Researcher: The target is a YgiT-type zinc finger domain-containing protein from unclassified Lachnospiraceae, possibly just one domain of it: MKTCICDKCKKEIKINIEEMVIGHDNDGEEIIEQFFICPECNAHYTVFISDKFMRTKMRIMQGLMGKTYNQNARNALLKEMQEHFKKLKAKYNRT

The starting binder is a nanobody, numbered sequentially along its chain: QVQLQESGGGLVQAGGSLRLSCAASGNASALYWMGWYRQAPGKEREFVAAIIVSGRTNYADSVKGRFTISRDNAKNTVYLQMNSLKPEDTAVYYCASIFLNYWGQGTQVTVSS

Modelled complex:
């Protein structure tokens, strides 16, 4: 199976995804980053960031997948989630 | 283009076990958020289990403690280990790439008493 090519050092690397809490919202809910570190050059790669809004949307999407097949409505929800992820990356200085 | 191929379904006696596999090909992002759903005759398709890229999982209440979703990122494969099977688990089981909004074709699981 193929591993990932690190964009910075260009080496083929095995990815180990980790999680950490990188903040809290005003209600005390965790802001969680999923990331990996290139084992060769230590470059940090953010895979996903979730807050309460994002986790709520993920649970809604899981439910929609099971009830109806409507690719346009599900794709619109996923686009909303992707836009929110971009905002979280900017807020927490992840690029 | 992403393709999802389920395997491992079949006929099993109540109390038995099966392991389903879902091999993904194409875009690596297909694995970021994977799930298993099932549909029994005359019923709506229902959520069974999901796993995200970090390995965090969640399950429907009806399968907690009996089913385990796991992933092998090197093989681009997601598994559903089904233990203590009951006749009520009889269904077509579907693998889904939730992030890409795609489904596999399904694999039949039949649990006899």
């Amino acid at each position: 199976m193929k591993t990932c090519i690190c964009d910075k050092c260009k080496k083929e690397i095995k990815i180990n995804i980790e999680e950490m809490v990188i903040g809290h919202d005003n209600d005390g809910e965790e802001i969680i980053e999923q990331f990996f570190i290139c084992p060769e050059c230590n470059a940090h790669y953010t895979v996903f960031i979730s807050d309460k809004f994002m986790r709520t949307k993920m649970r809604i999407m899981q439910g929609l997948m099971g009830k109806t097949y409507n690719q346009n409505a599900r794709n619109a929800l996923l686009k909303e989630m992707q836009e929110h992820f971009k905002k979280l990356k900017a807020k927490y200085n992840r690029t | 283009q992403v393709q999802l191929q389920e395997s491992g379904g079949g006929l099993v006696q109540a109390g038995g076990s099966l392991r389903l596999s879902c091999a993904a090909s194409g875009n690596a992002s297909a694995l970021y958020w994977m799930g298993w759903y099932r549909q029994a005759p005359g019923k709506e398709r229902e959520f069974v289990a999901a796993i995200i890229v970090s390995g965090r999982t969640n399950y429907a209440d009806s399968v907690k403690g009996r089913f385990t979703i796991s992933r092998d990122n090197a093989k681009n494969t997601v598994y559903l280990q089904m233990n203590s099977l009951k006749p009520e688990d009889t269904a077509v089981y579907y693998c889904a790439s939730i992030f890409l909004n795609y489904w596999g074709q399904g694999t039949q699981v039949t649990v006899s008493s």

Modeller: Every structure and binding outcome here is computed, not measured.

Researcher: The first variant has isoleucine in place of the binder's Leu100, a CDR3 residue with no steady target contact. Is it predicted to bind more tightly or more loosely than the start?

Modeller: More tightly, so it becomes the best design so far. Ile100 only brushes the target's Arg74, but the backbone of binder residues 98 and 99 now hydrogen-bonds to that arginine, while the binder's Asn101 loses its bonds to Arg74 and Asn75. Branching close to the backbone may favor this loop arrangement.

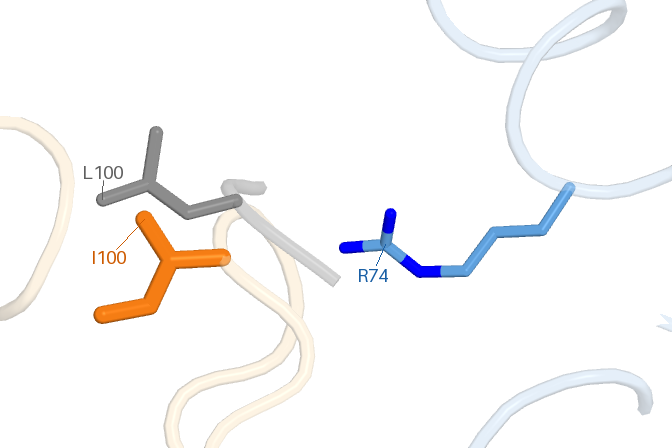
Isoleucine in place of Leu100 near Arg74, with the old side chain gray, the new one orange and target residues blue. The close-ups each come from a single predicted structure, whose polar contacts are dashed; the text follows the consensus of the predictions, so the two can differ.

Researcher: Next come tyrosine in place of Leu31 in CDR1 and arginine in place of Ser97 in CDR3. Leu31 has no steady contact, and Ser97 grazes the target's Met65. Is predicted binding unchanged?

Modeller: No, it falls sharply, and no reliable pose emerges. Arginine may be too large for the base of CDR3, though either swap could be responsible.

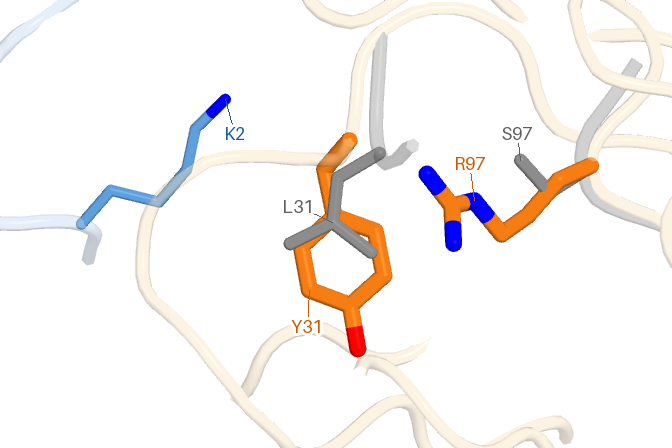
Tyrosine in place of Leu31 and arginine in place of Ser97, overlaid on the earlier pose, with the target's Lys2.

Researcher: Ile52 in CDR2 lightly touches the target's Gln34 and Met58. Would I regret ordering leucine there?

Modeller: Probably, as predicted binding is weaker. Leu52 packs against Met58, but CDR3's backbone bonds to Arg74 disappear. The local gain may come at the expense of the fit elsewhere.

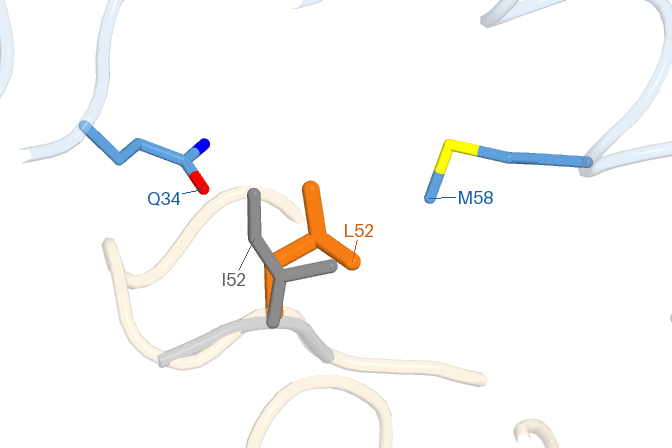
Leucine in place of Ile52, with the target's Gln34 and Met58.

Researcher: Take methionine in place of Trp33 in CDR1 and valine in place of Ile98 in CDR3. Trp33 lies against the target's Met58, Met61 and Gln62, hydrogen-bonding to the last. Ile98 meets Met65, and its backbone bonds to Arg74. Tighter or looser?

Modeller: Tighter, by prediction, and both swaps are carried forward. The pose shifts, with Met33 against Met58 and Met65, and Val98 against Met65. The binder's Tyr32 gains Met58, and its Phe99 gains Met54 and Met81. Smaller side chains may let the loops settle onto these methionine-rich helices, though neither swap earns separate credit.

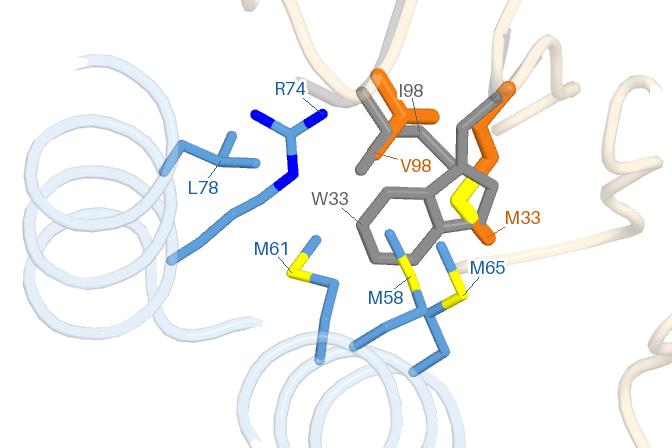
Methionine in place of Trp33 and valine in place of Ile98, with the old binder overlaid on the new pose near the target's Met58, Met61 and Met65.

Researcher: What about histidine in place of Arg56 in CDR2, with threonine in place of Phe99? Arg56 grazes the target's Gln62. Phe99 nestles among Phe48, Met54, Met81, Gln82 and Phe85, with a backbone bond to Gln82. Does binding hold steady?

Modeller: No, it is predicted to drop steeply, and the binder cannot be placed with confidence. Threonine probably leaves that hydrophobic pocket underfilled, although the histidine may contribute.

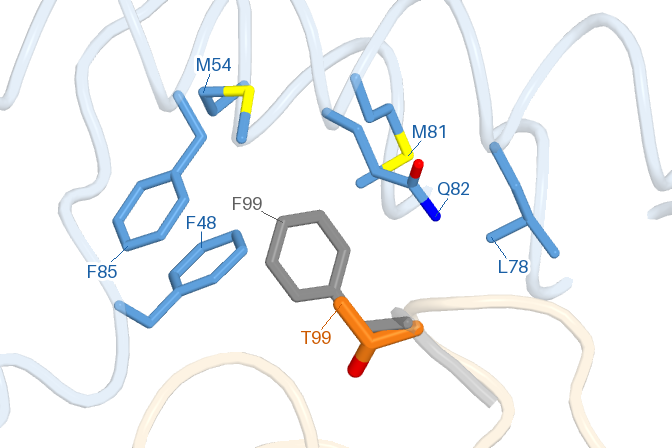
Threonine in place of Phe99, overlaid on the earlier pose, with the target's Phe48, Met54, Met81 and Phe85.

Researcher: In CDR2, Ala50 sits against the target's Met65, and Arg56 still grazes Gln62. Would I regret tyrosine in place of both?

Modeller: Probably. Modelled binding is far weaker, with no dependable pose. A ring may not fit where alanine's methyl group meets the helix, but the two effects cannot be separated.

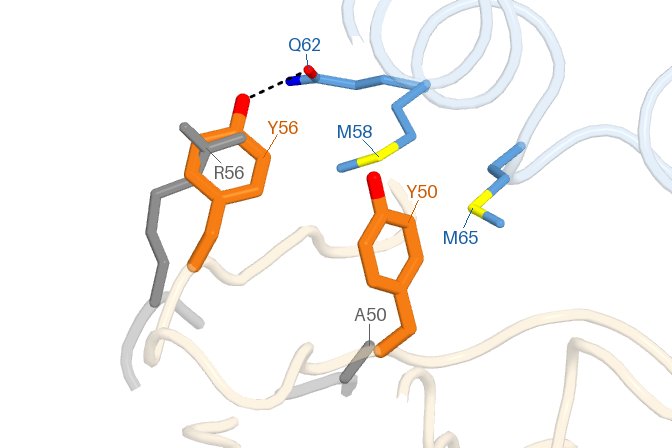
Tyrosines in place of Ala50 and Arg56, with the target's Met58, Gln62 and Met65.

Researcher: Ser54 in CDR2 just reaches the target's Gln34. Does glycine in its place tighten or loosen binding?

Modeller: It loosens predicted binding greatly. Gly54 makes no steady contact, and the binder's Phe99 and Trp103 lose the target's Met54 and Arg74, respectively. Serine's faint contact hardly explains so large a fall. Glycine might make the loop too flexible.

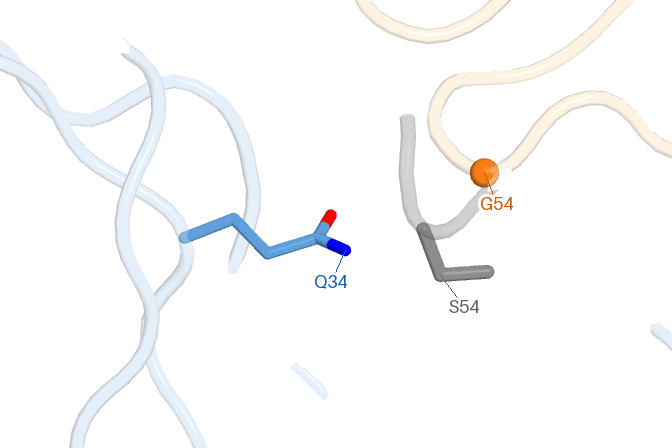
Glycine in place of Ser54, with the target's Gln34.

Researcher: In the best design so far, Ile52 has no steady contact. Does threonine in its place leave binding unchanged?

Modeller: Yes, the prediction is about the same, and isoleucine stays. Thr52 also makes no steady contact. The framework gains contacts with the target's Gly66 and Thr68, perhaps offsetting others lost at Arg74. Unlike leucine, threonine keeps isoleucine's branching near the backbone, which may explain the tolerance.

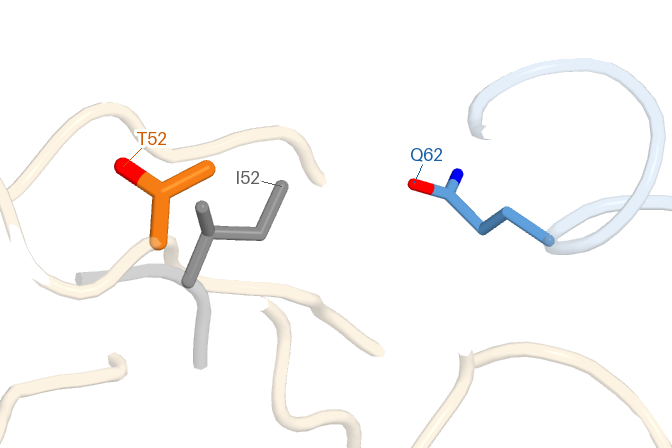
Threonine in place of Ile52, with the target's Gln62.

Researcher: Consider phenylalanine in place of Tyr32, which rests on the target's Phe48 and Met58, and leucine in place of Val98, which rests on Met65. Is that an order I'd regret?

Modeller: Probably, since expected binding is much worse. Phe32 keeps both partners, but Leu98 only skims Met65 and Leu78, and the binder's Phe99 loses Met54. That points toward leucine's shape, without clearing the loss of tyrosine's hydroxyl.

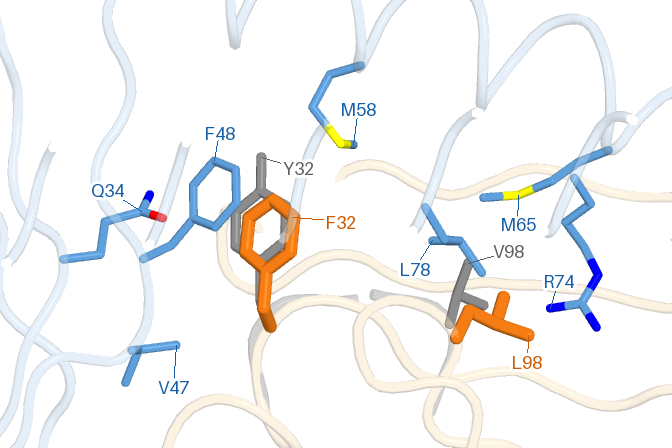
Phenylalanine in place of Tyr32 and leucine in place of Val98, with the target's Phe48, Met58, Met65 and Leu78.

Researcher: Now glutamine in place of Asn58 in CDR2, and aspartate in place of Asn101 in CDR3. Asn58 brushes the target's Gln62. In the current pose, Asn101 hydrogen-bonds to Arg74 and Asn75 and touches Leu78. Is the grip tighter or looser?

Modeller: It is predicted to be tighter, making this the best design so far. Gln58 hydrogen-bonds to Gln62, while Asp101 forms a salt bridge with Arg74 and packs against it and Met61. Longer reach and complementary charge are both plausible reasons, and their shares are unknown.

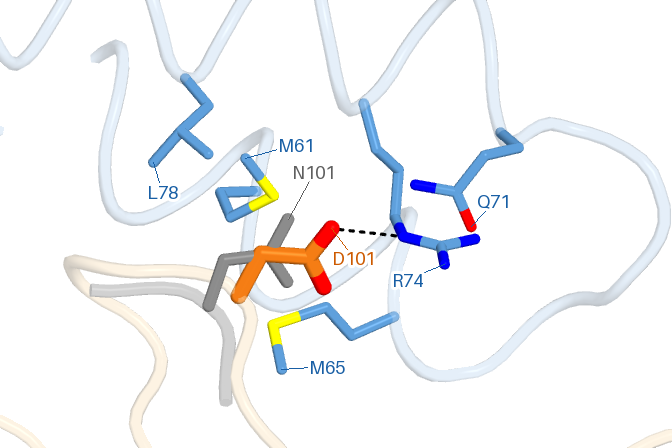
Aspartate in place of Asn101, with the old binder overlaid on the new pose near the target's Met61, Arg74 and Leu78.

Researcher: Val98 now contacts the target's Met58, Met61, Gln62 and Met65. Does phenylalanine in its place leave binding as it is?

Modeller: No, computed binding falls a long way. The pose shifts, Phe98 keeps only Met65, and the binder's Tyr37 loses its hydrogen bond to the backbone of Gln62. The ring seems too bulky for valine's niche.

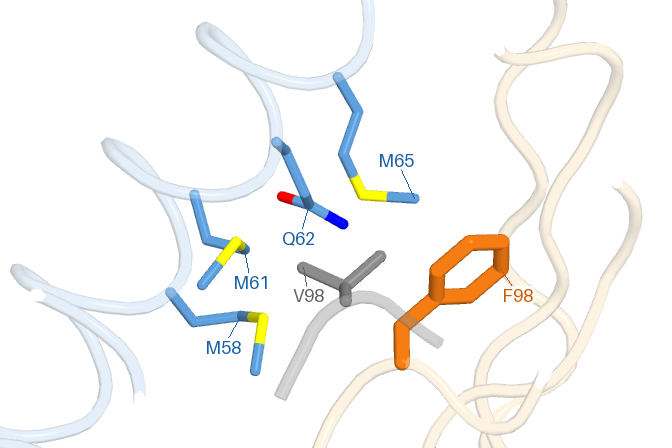
Phenylalanine in place of Val98, with the target's Met58, Met61, Gln62 and Met65.

Researcher: Ser29 in CDR1 lies against the target's Phe48 and Phe85, and Ser97 grazes Met65. Would I regret aspartate in place of Ser29 with proline in place of Ser97?

Modeller: Probably. Predicted binding is far poorer, and no convincing pose appears. A charge beside aromatic rings could be costly, and proline could distort the strand entering CDR3. Either might suffice.

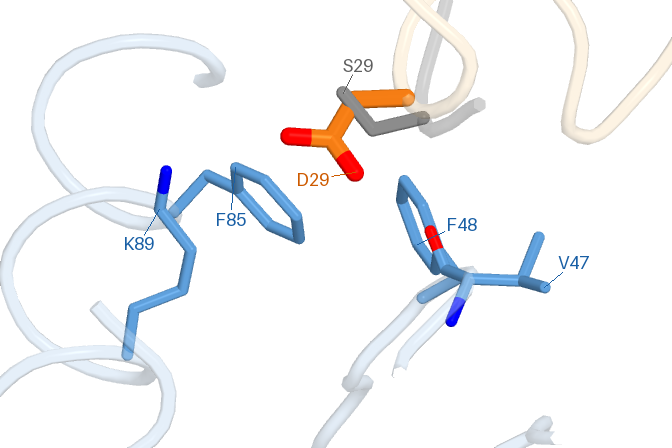
Aspartate in place of Ser29, overlaid on the earlier pose, with the target's Val47, Phe48, Phe85 and Lys89.

Researcher: Arg56 now forms a salt bridge with the target's Glu19, and Gln58 bonds to Gln62. With tyrosine in place of Arg56 and phenylalanine in place of Gln58, is binding tighter or looser?

Modeller: Much looser in the model, and the pose is different. Both rings lie against Gln62, and Phe58 also meets Met65. This packing apparently cannot replace the salt bridge and hydrogen bond.

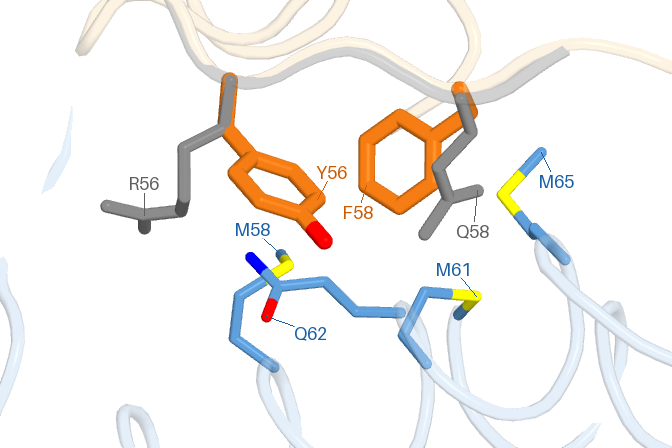
Tyrosine in place of Arg56 and phenylalanine in place of Gln58, with the old binder overlaid on the new pose near the target's Gln62 and Met65.

Researcher: Ala28 in CDR1 touches the target's Val47. Is binding unchanged with arginine in its place?

Modeller: Essentially yes, by prediction, so alanine stays. Arg28 reaches the target's Phe36 and Tyr45 and hydrogen-bonds to the backbone of Thr46. However, the binder's Ser29 loses Phe48 and its Phe99 loses Met54, so gains and losses may cancel.

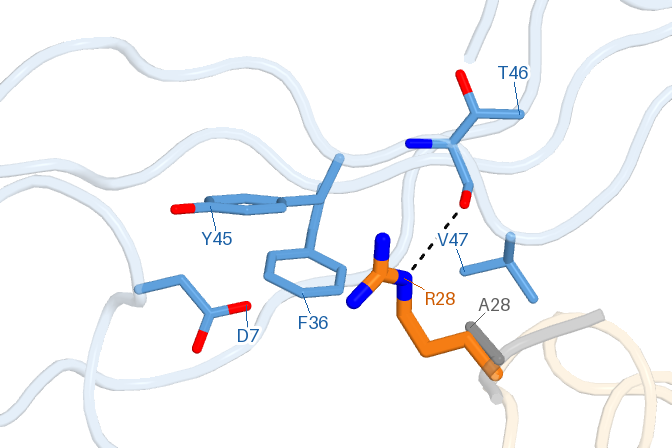
Arginine in place of Ala28, with the target's Phe36, Tyr45, Thr46 and Val47.

Researcher: Met33 packs against the target's Met58, and Phe99 sits among Phe48, Met54, Met58, Gln82 and Phe85. Would I regret phenylalanine in place of Met33 with leucine in place of Phe99?

Modeller: Probably, as predicted binding drops heavily and the pose becomes uncertain. A rigid ring at 33 may crowd the helix, or leucine may fill the pocket poorly. Staying hydrophobic does not seem to be enough.

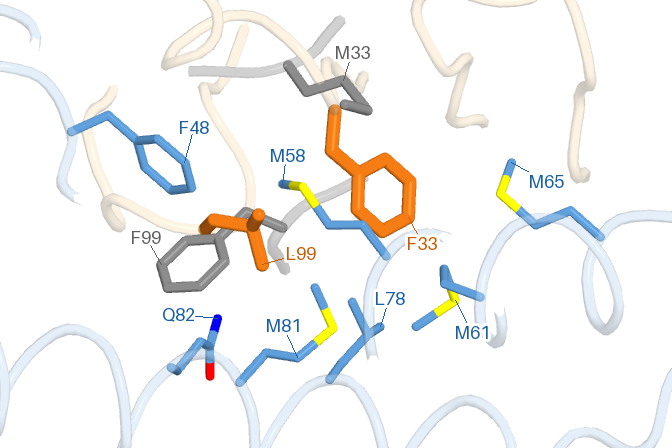
Phenylalanine in place of Met33 and leucine in place of Phe99, with the target's Phe48, Met58 and Met81.

Researcher: And aspartate alone in place of Phe99, in that same pocket? Tighter or looser?

Modeller: Far looser, the prediction says, with no trustworthy pose. This isolates position 99. Removing the ring and putting a charge among methionines and phenylalanines probably destroys an anchor.

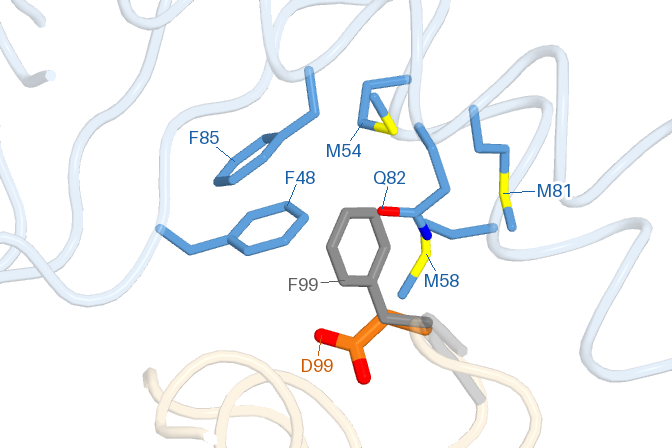
Aspartate in place of Phe99, overlaid on the earlier pose, with the target's Phe48, Met54, Met58 and Phe85.

Researcher: Does isoleucine in place of Val98, against the target's helix from Met58 to Met65, leave binding unchanged?

Modeller: Yes, it is modelled as about equal, and valine stays. Ile98 keeps Met61, Gln62 and Met65, though not Met58. The site seems to accept either compact, beta-branched side chain. That hints that Met33 drove the earlier paired gain, although the surrounding design has since changed.

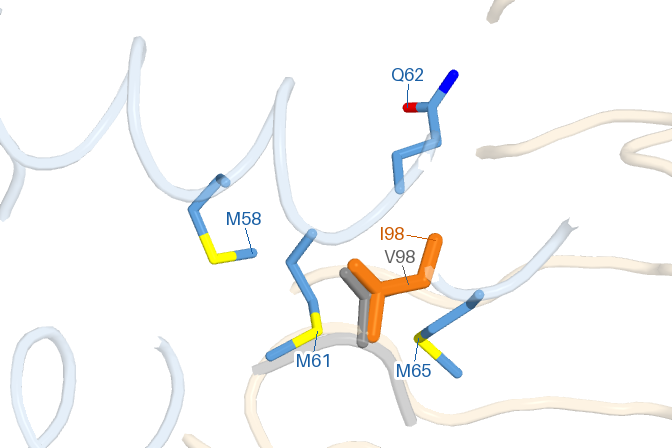
Isoleucine in place of Val98, with the target's Met58, Met61, Gln62 and Met65.

Researcher: Phe99 has its pocket contacts and its backbone bond to the target's Gln82. Would I regret tryptophan in its place?

Modeller: Probably, because predicted binding declines. Trp99 keeps the pocket contacts and adds Met81, but the backbone bond is gone. The binder's Ser29 also loses Phe48 and Phe85, and its Tyr32 loses Gln34. The larger ring may nudge CDR1 out of position.

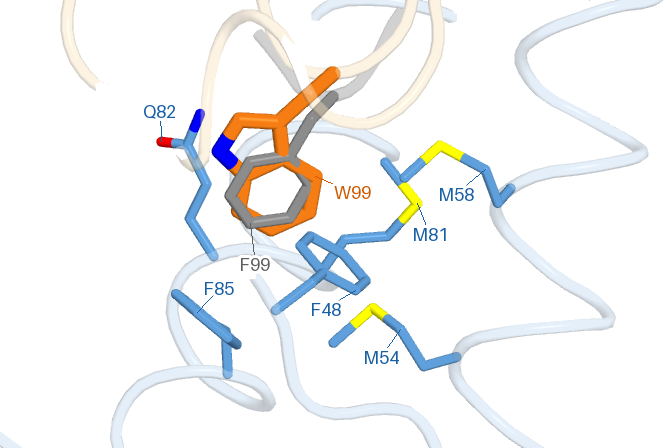
Tryptophan in place of Phe99, with the target's Phe48, Met54, Met81, Gln82 and Phe85.

Researcher: Which design is best overall?

Modeller: The one carrying Met33, Gln58, Val98, Ile100 and Asp101. It has a confident modelled interface and is predicted to bind far better than the start: QVQLQESGGGLVQAGGSLRLSCAASGNASALYMMGWYRQAPGKEREFVAAIIVSGRTQYADSVKGRFTISRDNAKNTVYLQMNSLKPEDTAVYYCASVFIDYWGQGTQVTVSS

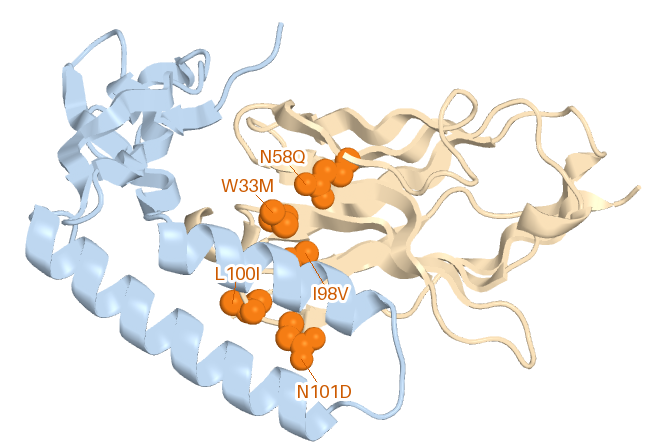
The whole final complex, with the target pale blue, the binder pale orange and the side chains that differ from the start as orange spheres.

Researcher: What does this target want from a binder?

Modeller: The predictions favor closely fitted hydrophobic packing. Binder position 99 does best with phenylalanine, in the pocket lined by the target's Phe48, Met54, Met58 and Phe85. Position 98 suits valine or isoleucine against Met61 and Met65, with isoleucine at 100 apparently shaping the loop. The binder's Tyr32 and Met33 cover the target's Met58, while framework residues Tyr37, Phe47 and Trp103 meet the same helix.

Around that core, they favor matched polar partners, although these were only changed in pairs: binder Asp101 with target Arg74, binder Gln58 with target Gln62, and binder Arg56 with target Glu19.

They disfavor aspartate or tryptophan at 99, phenylalanine at 98, leucine at 52 and glycine at 54. Paired swaps also suggest caution with rings at 50, 56 and 58, and with arginine or proline at 97. Extra contacts at the edge, as with Arg28, bring no predicted gain when packing elsewhere is lost.